# Nanobody mutants against an Actinomycetes cytidine deaminase

Target, cytidine deaminase from Actinomycetes: MVPSVELKMLTANDRELIEYARQVIDANTDAGPDEDGAHTMGAAVRDADGRMFAGVNLYHFTGGPCAELVALGTARSNGARNITTIVAVGNHGRGVVGPCGRDRQVLFDYHPGIRVLLPTAAGLRAATIEALMPFAATWTIENGTQEFDEARFA

Starting nanobody, numbered sequentially along the chain: QVQLVESGGGVVQPGRSLRLSCAASGSTISDLSMGWYRQAPGKQRELVASISPDGIDTNYADSVKGRFTISRDNSKNTMYLQMNSLKPEDTAVYYCYAIKFKLSSGPGVRSDTYWGQGTQVTVSS

Predicted starting complex, target first:
């Protein structure tokens, strides 16, 4: 049986973040409703100082980054090192979308304790990345003894 | 600076309807995310409903889904809350709010939230 996931109600700041992500993707998407496109997901992150940074996905058959990764990169490039909340939103009113498995592993490794905003059967909720990654693999350099140290990457 | 004024509160019997209005001045609301909170005596403020700037995305507290409808008319610079099938537990002060995103020259985006002064809704038998 899968362990229970602790879900929290959204705050006003969480709703601001969702709206920011929505505005970004709807302003910059290359596709209409129900159309294929390379830029159909937006994401936003909030840092510990309350700043928001956004990204749009770069779909490519060779493995382009999800919107979440682009938003994290934007925040990092602007000196934001402590990311507290993340959300992704589909274009044209598709709403909040949970992170894919690659995004979850990156979040788990880089930003322990980050709050992820999610669609659930009971409505939108927040969960920590740890709650979304029961029994997660810890990255270890296989040819060495050094374990991944999240403090080096905060 | 955005200024928000609520109206439409009052005393009604259970099962009746009220329509709250939130009129804005000092700026247009066309690019603002807006919504309603309420605070009952002795309780914390809770989100009732929210609406995106274009009016397409709405969200409601579970306790009001199916009974309350949020809407906006950007041409009248006004947001509304239609409250049907009112219950005694809906008794509260209702506050409208608006969020303005500040696209400053510094890194990252910040926001300001503006609040109205509140309007009383009382549902009693």
């Amino acid at each position: 049986m899968v362990p229970s996931v602790e879900l929290k109600m959204l705050t006003a700041n969480d709703r601001e973040l969702i709206e920011y992500a929505r505005q970004v993707i709807d302003a910059n998407t290359d596709a209409g409703p129900d159309e294929d496109g390379a830029h159909t997901m937006g994401a936003a992150v909030r840092d510990a100082d309350g700043r928001m940074f956004a990204g749009v996905n770069l779909y490519h058959f060779t493995g382009g980054p999800c919107a979440e990764l682009v938003a994290l990169g934007t925040a990092r490039s602007n000196g934001a090192r402590n990311i507290t909340t993340i959300v992704a939103v589909g274009n044209h009113g598709r709403g909040v979308v949970g992170p894919c498995g690659r995004d979850r592993q990156v979040l788990f490794d880089y930003h322990p304790g980050i709050r992820v905003l999610l669609p659930t059967a009971a409505g939108l909720r927040a969960a920590t990345i740890e709650a979304l990654m029961p029994f997660a693999a810890t990255w270890t350099i296989e040819n060495g003894t050094q374990e991944f140290d999240e403090a080096r990457f905060a | 600076q955005v200024q928000l004024v609520e109206s439409g509160g009052g005393v009604v019997q259970p099962g009746r309807s009220l329509r709250l209005s939130c009129a804005a001045s000092g700026s247009t609301i066309s690019d603002l995310s807006m919504g309603w909170y309420r605070q009952a005596p002795g309780k914390q403020r809770e989100l009732v409903a929210s609406i995106s700037p274009d009016g397409i995305d709405t969200n409601y507290a579970d306790s009001v889904k199916g009974r309350f409808t949020i809407s906006r008319d950007n041409s009248k610079n006004t947001m509304y809350l239609q409250m049907n099938s009112l219950k005694p537990e809906d008794t509260a002060v209702y506050y409208c709010y608006a969020i303005k995103f500040k696209l400053s020259s510094g890194p990252g985006v910040r926001s300001d939230t503006y609040w109205g002064q509140g309007t009383q809704v009382t549902v009693s038998s």

All structures and binding effects described here are predicted by computation, and none is measured at the bench.

## Leu32Tyr

The Leu32Tyr variant of the binder gains a great deal of predicted affinity over the starting design. Position 32 lies in CDR1, and neither leucine nor tyrosine keeps a consistent contact with the target, so direct contacts do not explain the gain. The aromatic ring may help settle the nanobody's own loops. This mutant becomes the reference, the design on which further changes are made and against which they are judged.

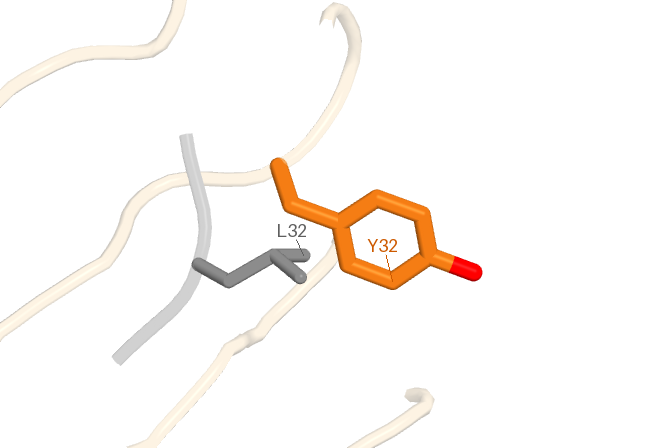
Leu32Tyr, with the old side chain in gray and the new one in orange; target residues, blue in these close-ups, are too distant to appear here. The close-ups each come from a single predicted structure, whose polar contacts are dashed; the discussion ignores those that don't recur across predictions.

## Ser111Pro

The Ser111Pro mutant is assessed next, and its modelled binding is far weaker than that of the reference. Ser111, in CDR3, hydrogen-bonds to Glu16 on a target helix. With proline, the binder has no reliable placement on the target. Proline lacks both the hydroxyl and the backbone NH, and it restricts the chain's shape, so lost hydrogen bonding or a distorted loop could be responsible. Ser111 stays.

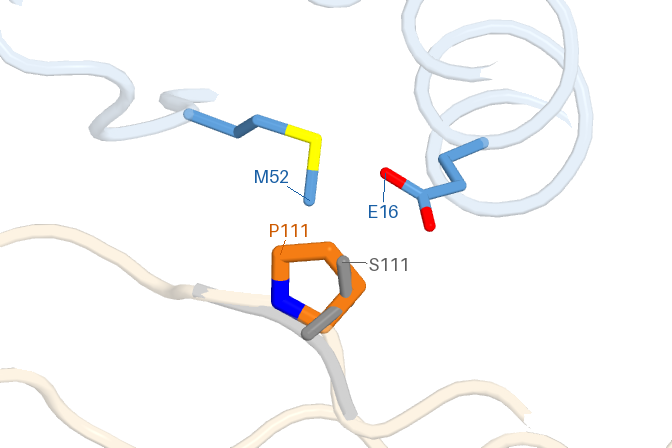
Ser111Pro beside target Glu16 and Met52.

## Gly108Ser

If the binder undergoes Gly108Ser, its complex with the target is expected to form much less readily. Gly108 in CDR3 only grazes target Arg51, Met52 and Phe53, yet the serine mutant yields no convincing bound arrangement. There may be too little room for a side chain against this strand, or the loop may need backbone angles that glycine adopts most easily. The change is dropped.

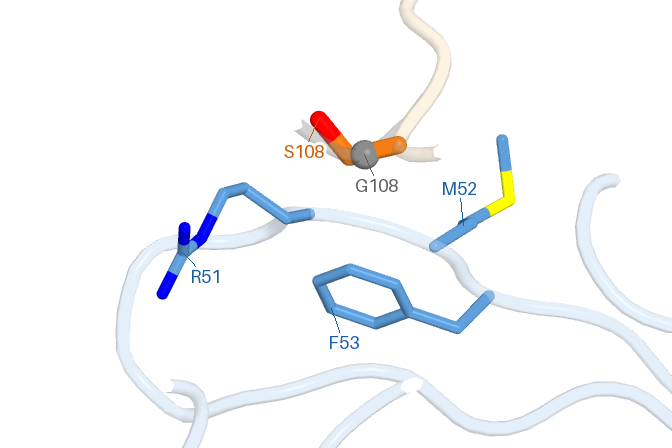
Gly108Ser with target Arg51, Met52 and Phe53.

## Ile99Pro + Arg110Leu

Checked Ile99Pro + Arg110Leu in silico; it looks like a major downgrade in predicted binding. In the reference CDR3, Ile99 rests against target Glu16, while Arg110 hydrogen-bonds to the backbone of target Asp49, close to the like charge of target Arg51. The mutant cannot be placed with confidence. Proline could distort the base of the loop, and leucine cannot supply arginine's side-chain hydrogen bond, but their effects are not separable here. Neither is kept.

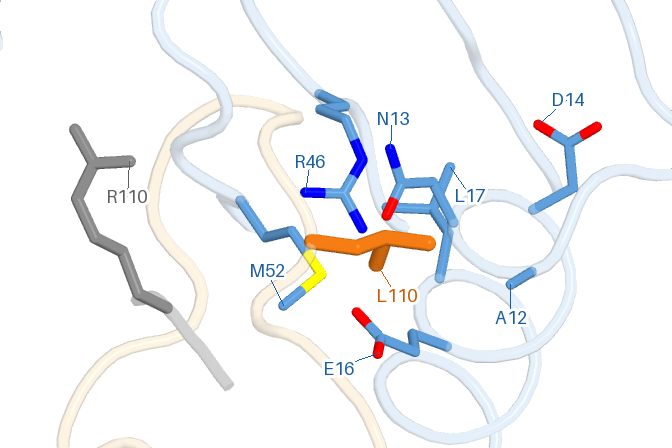
Arg110Leu, with the mutant laid onto the earlier design's pose, among target residues including Asp14, Glu16, Leu17, Arg46 and Met52.

## Arg110Tyr

The Arg110Tyr variant loses predicted affinity. Tyrosine lies against target Gly50 and Arg51 and removes the close pairing of positive charges, but the hydrogen bond to the target's Asp49 backbone is gone. That bond seems to be worth more than the new packing and the relief from repulsion together. Arg110 remains in the reference.

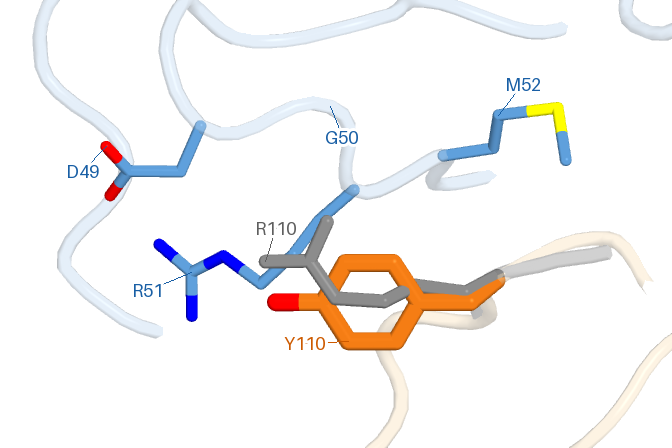
Arg110Tyr near target Asp49, Gly50, Arg51 and Met52.

## Pro107Tyr + Thr113Lys

Here the mutant is Pro107Tyr + Thr113Lys, and its computed binding is far weaker than the reference's. Before these CDR3 changes, Pro107 sits against target Asn78 and Thr113 hydrogen-bonds to target Glu16. Afterward, the binding mode is uncertain. Lysine could in principle pair with glutamate, but it may be too long to replace threonine's short hydrogen bond, and tyrosine may crowd the loop. Either could drive the loss, and both are discarded.

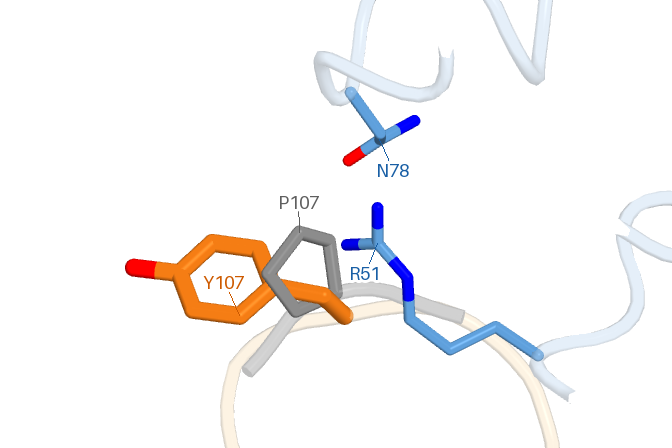
Pro107Tyr with target Arg51 and Asn78.

## Val109Gly

With Val109Gly, the complex is predicted to form far less readily. Val109 in CDR3 nestles against target Tyr20 and Met52, and its backbone hydrogen-bonds to the backbone of Met52. The glycine mutant finds no dependable fit. Glycine can still make backbone hydrogen bonds, so the likely cause is the missing hydrophobic side chain, which also favors the extended shape suited to pairing with a strand. Valine is retained.

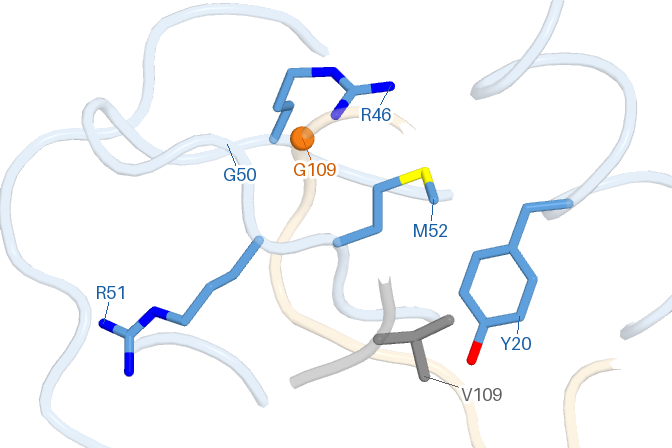
Val109Gly, laid onto the earlier design's pose, with target Tyr20, Arg46, Gly50, Arg51 and Met52.

## Ile99Tyr + Phe101Tyr

Checked Ile99Tyr + Phe101Tyr in silico; predicted binding takes a steep fall. In the reference, Ile99 touches target Glu16, and Phe101, also in CDR3, lies against target Glu19, Tyr20, Gln23 and Met52, spanning helix and strand. No well-defined complex emerges with the two tyrosines. Added bulk or polarity at either position could disturb a close fit, and this mutant alone cannot say which matters. The reference is unchanged.

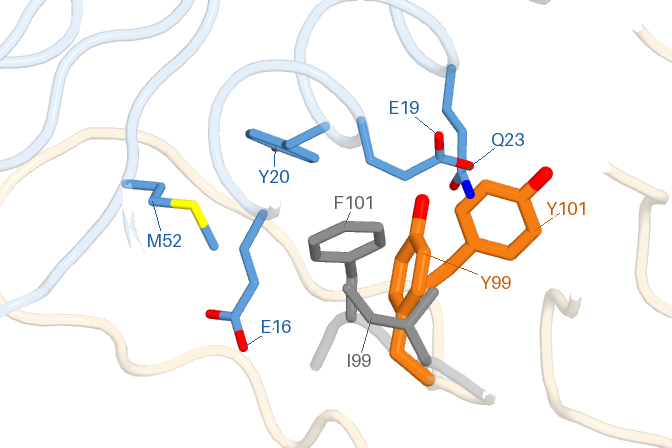
Ile99Tyr + Phe101Tyr, laid onto the earlier design's pose, with target Glu16, Glu19, Tyr20, Gln23 and Met52.

## Ser104Asn

The Ser104Asn variant of the binder loses modelled affinity. Neither residue at this CDR3 position holds a lasting contact with the target, and the differences appear elsewhere. Binder Asn59 gains a hydrogen bond to the backbone of target Gly93, while binder Pro107 loses its packing against target Asn78. This suggests a shift in the loop or in the whole binder's seating that the new bond does not pay for. Ser104 stays.

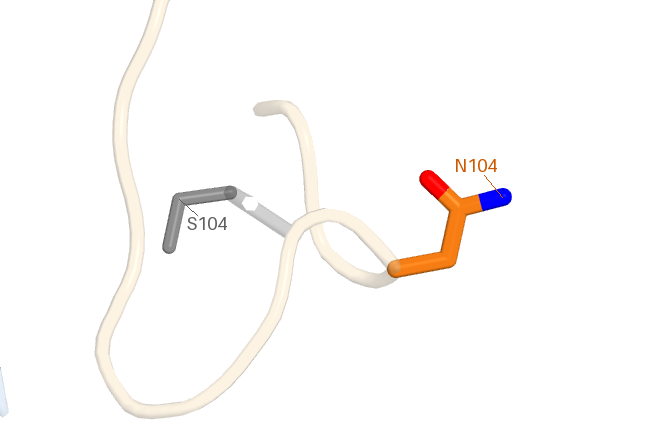
Ser104Asn, with the old binder laid onto the new pose and no target residue near enough to draw.

## Phe101Tyr

Phe101Tyr is now assessed by itself, and its predicted binding is much weaker than that of the reference. The phenyl ring's contacts with target Glu19, Tyr20, Gln23 and Met52 give way to a complex too uncertain to interpret. Only a hydroxyl has been added, so the site probably lacks either room or a hydrogen-bond partner for it. This change is enough to produce a large loss like the one seen with Ile99Tyr + Phe101Tyr, although the effect of Ile99Tyr alone remains unknown. Phenylalanine is kept.

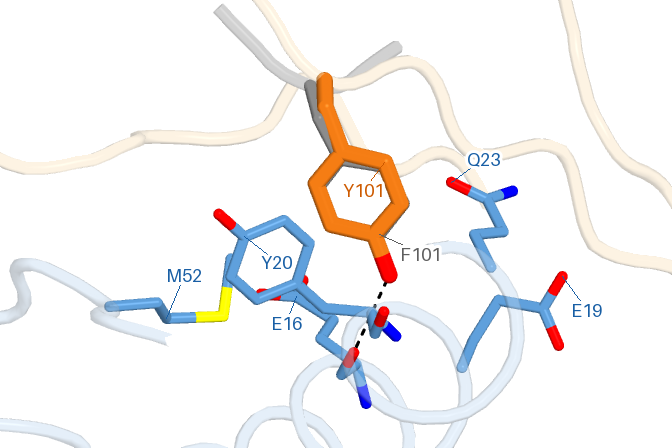
Phe101Tyr among target Glu16, Glu19, Tyr20, Gln23 and Met52.

## Ile56Ser + Asp57Thr

If the binder takes on Ile56Ser + Asp57Thr, its complex is expected to form more readily. Neither CDR2 position engages the target consistently, before or after. Asp57 forms a salt bridge with target Arg22 in the starting design, but that is no longer a steady contact in the reference carrying Tyr32. The contacts therefore leave the gain unexplained. Small, neutral, polar residues may suit this loop better, though neither change can be credited alone. Both join Leu32Tyr in the new reference.

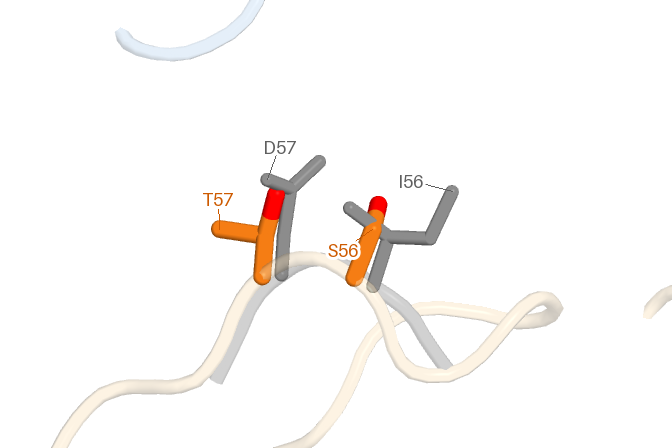
Ile56Ser + Asp57Thr, with no target residue close enough to be shown.

## Ser50Pro + Ile99Gly

Checked Ser50Pro + Ile99Gly in silico; it looks like a severe downgrade in computed binding. In the current reference, Ser50 of CDR2 hydrogen-bonds to target Arg22, and Ile99 leans on target Glu16 and Glu19. The mutant has no trustworthy bound position. Proline removes the hydroxyl and may strain the backbone, while glycine removes the side chain that covers the helix. Their shares of the loss are unresolved, and neither is carried forward.

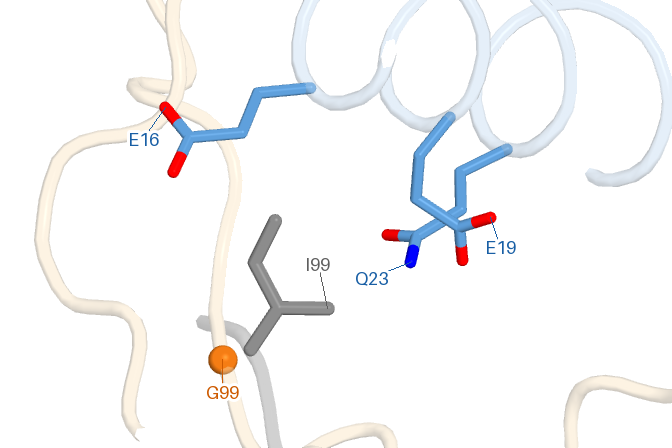
Ile99Gly, with the mutant laid onto the earlier design's pose, near target Glu16, Glu19 and Gln23.

## Ser111Pro on the Ser56, Thr57 background

Made on the updated reference, the Ser111Pro variant again loses much of its predicted affinity. Ser111 still hydrogen-bonds to target Glu16 in this background, and proline again leaves the binder without a credible placement. The CDR2 changes apparently do not ease the need for that bond or for the local backbone shape. The change is rejected.

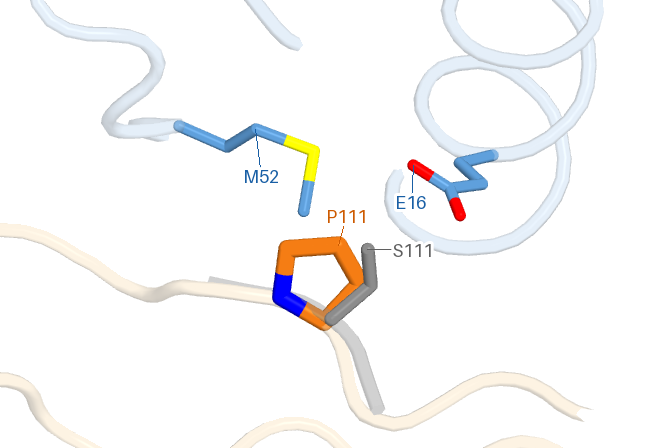
Ser111Pro with target Glu16 and Met52.

## Ser50Lys

The mutant under assessment is Ser50Lys, and its modelled binding is far weaker than the reference's. Lysine forms a salt bridge with target Glu19, but in place of serine's hydrogen bond to target Arg22, it presses against that arginine with a like charge. Elsewhere, binder Phe101 gains contact with target Glu16, binder Ile99 loses contact with target Glu19, and framework Gln44 loses its hydrogen bonds to the backbones of target Leu10 and Leu124. Repulsion and extra length plausibly shift the binder enough to outweigh the salt bridge. Ser50 stays.

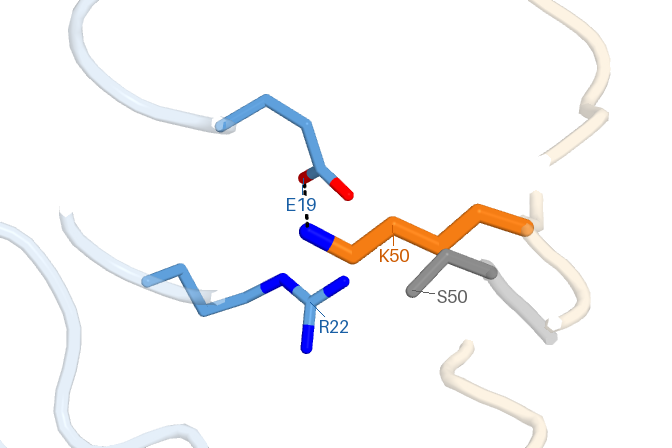
Ser50Lys with target Glu19 and Arg22.

## Pro107Gly

If the binder undergoes Pro107Gly, its complex is predicted to form more readily. Proline's packing against target Asn78 is replaced by glycine's glancing contact with target Arg51, Phe53 and Asn78. The new interactions come from its CDR3 neighbors: Ser104 now rests against target Arg51, and Gly106 makes a backbone hydrogen bond to the same residue. Releasing proline's constraint probably lets the loop settle around this arginine. The change is kept.

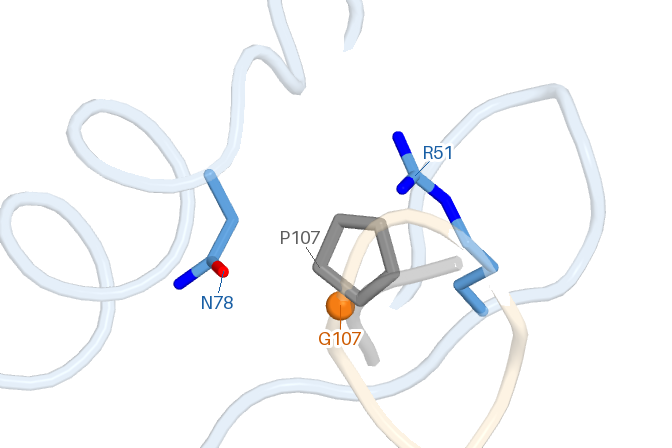
Pro107Gly beside target Arg51 and Asn78.

## Leu32Tyr + Ile56Ser + Asp57Thr + Pro107Gly

The best design overall combines these four changes. Its predicted binding is far stronger than that of the starting nanobody, and its interface is modelled with confidence.

Final sequence: QVQLVESGGGVVQPGRSLRLSCAASGSTISDYSMGWYRQAPGKQRELVASISPDGSTTNYADSVKGRFTISRDNSKNTMYLQMNSLKPEDTAVYYCYAIKFKLSSGGGVRSDTYWGQGTQVTVSS

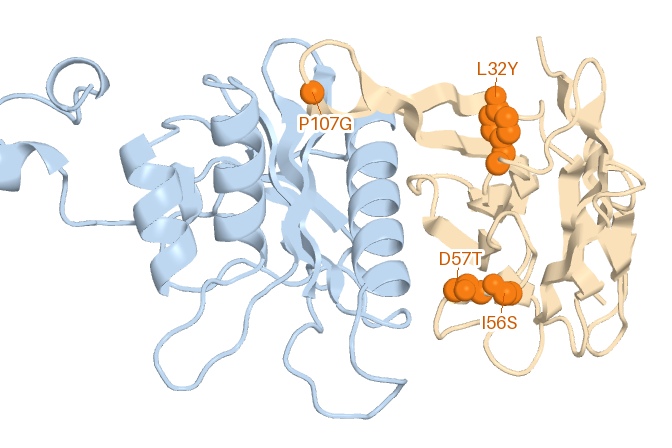
The whole final complex, with the target in pale blue, the binder in pale orange and the side chains that differ from the start as orange spheres.

## What the predictions favor against this target

The predictions favor a CDR3 that spans the target's Glu16 to Gln23 helix and its Gly50 to Phe53 strand. On the binder, this calls for phenylalanine at 101 and a hydrophobic side chain such as valine at 109, both against target Tyr20 and Met52. Small hydroxyl residues at 111 and 113 hydrogen-bond to target Glu16, with Ile99 packed alongside, although positions 99 and 113 are tested only in paired changes. Arg110, which reaches the target's Asp49 backbone, is preferred to tyrosine despite the nearby positive charge.

Outside CDR3, the final model has binder Ser33 on target Gln23, Tyr37 on target Arg15, Asn59 on target Arg22, and Gln44 on target Met9 and Leu124. None of these binder positions is varied here. The predicted gains come from residues with little or no direct contact: tyrosine at 32, serine and threonine together at 56 and 57, and glycine at 107.

The predictions disfavor proline at binder position 111, an added hydroxyl at 101, loss of the side chain at 109, and lysine at 50 beside target Arg22. They also favor keeping Gly108 and Ser104, where even modestly larger replacements weaken computed binding.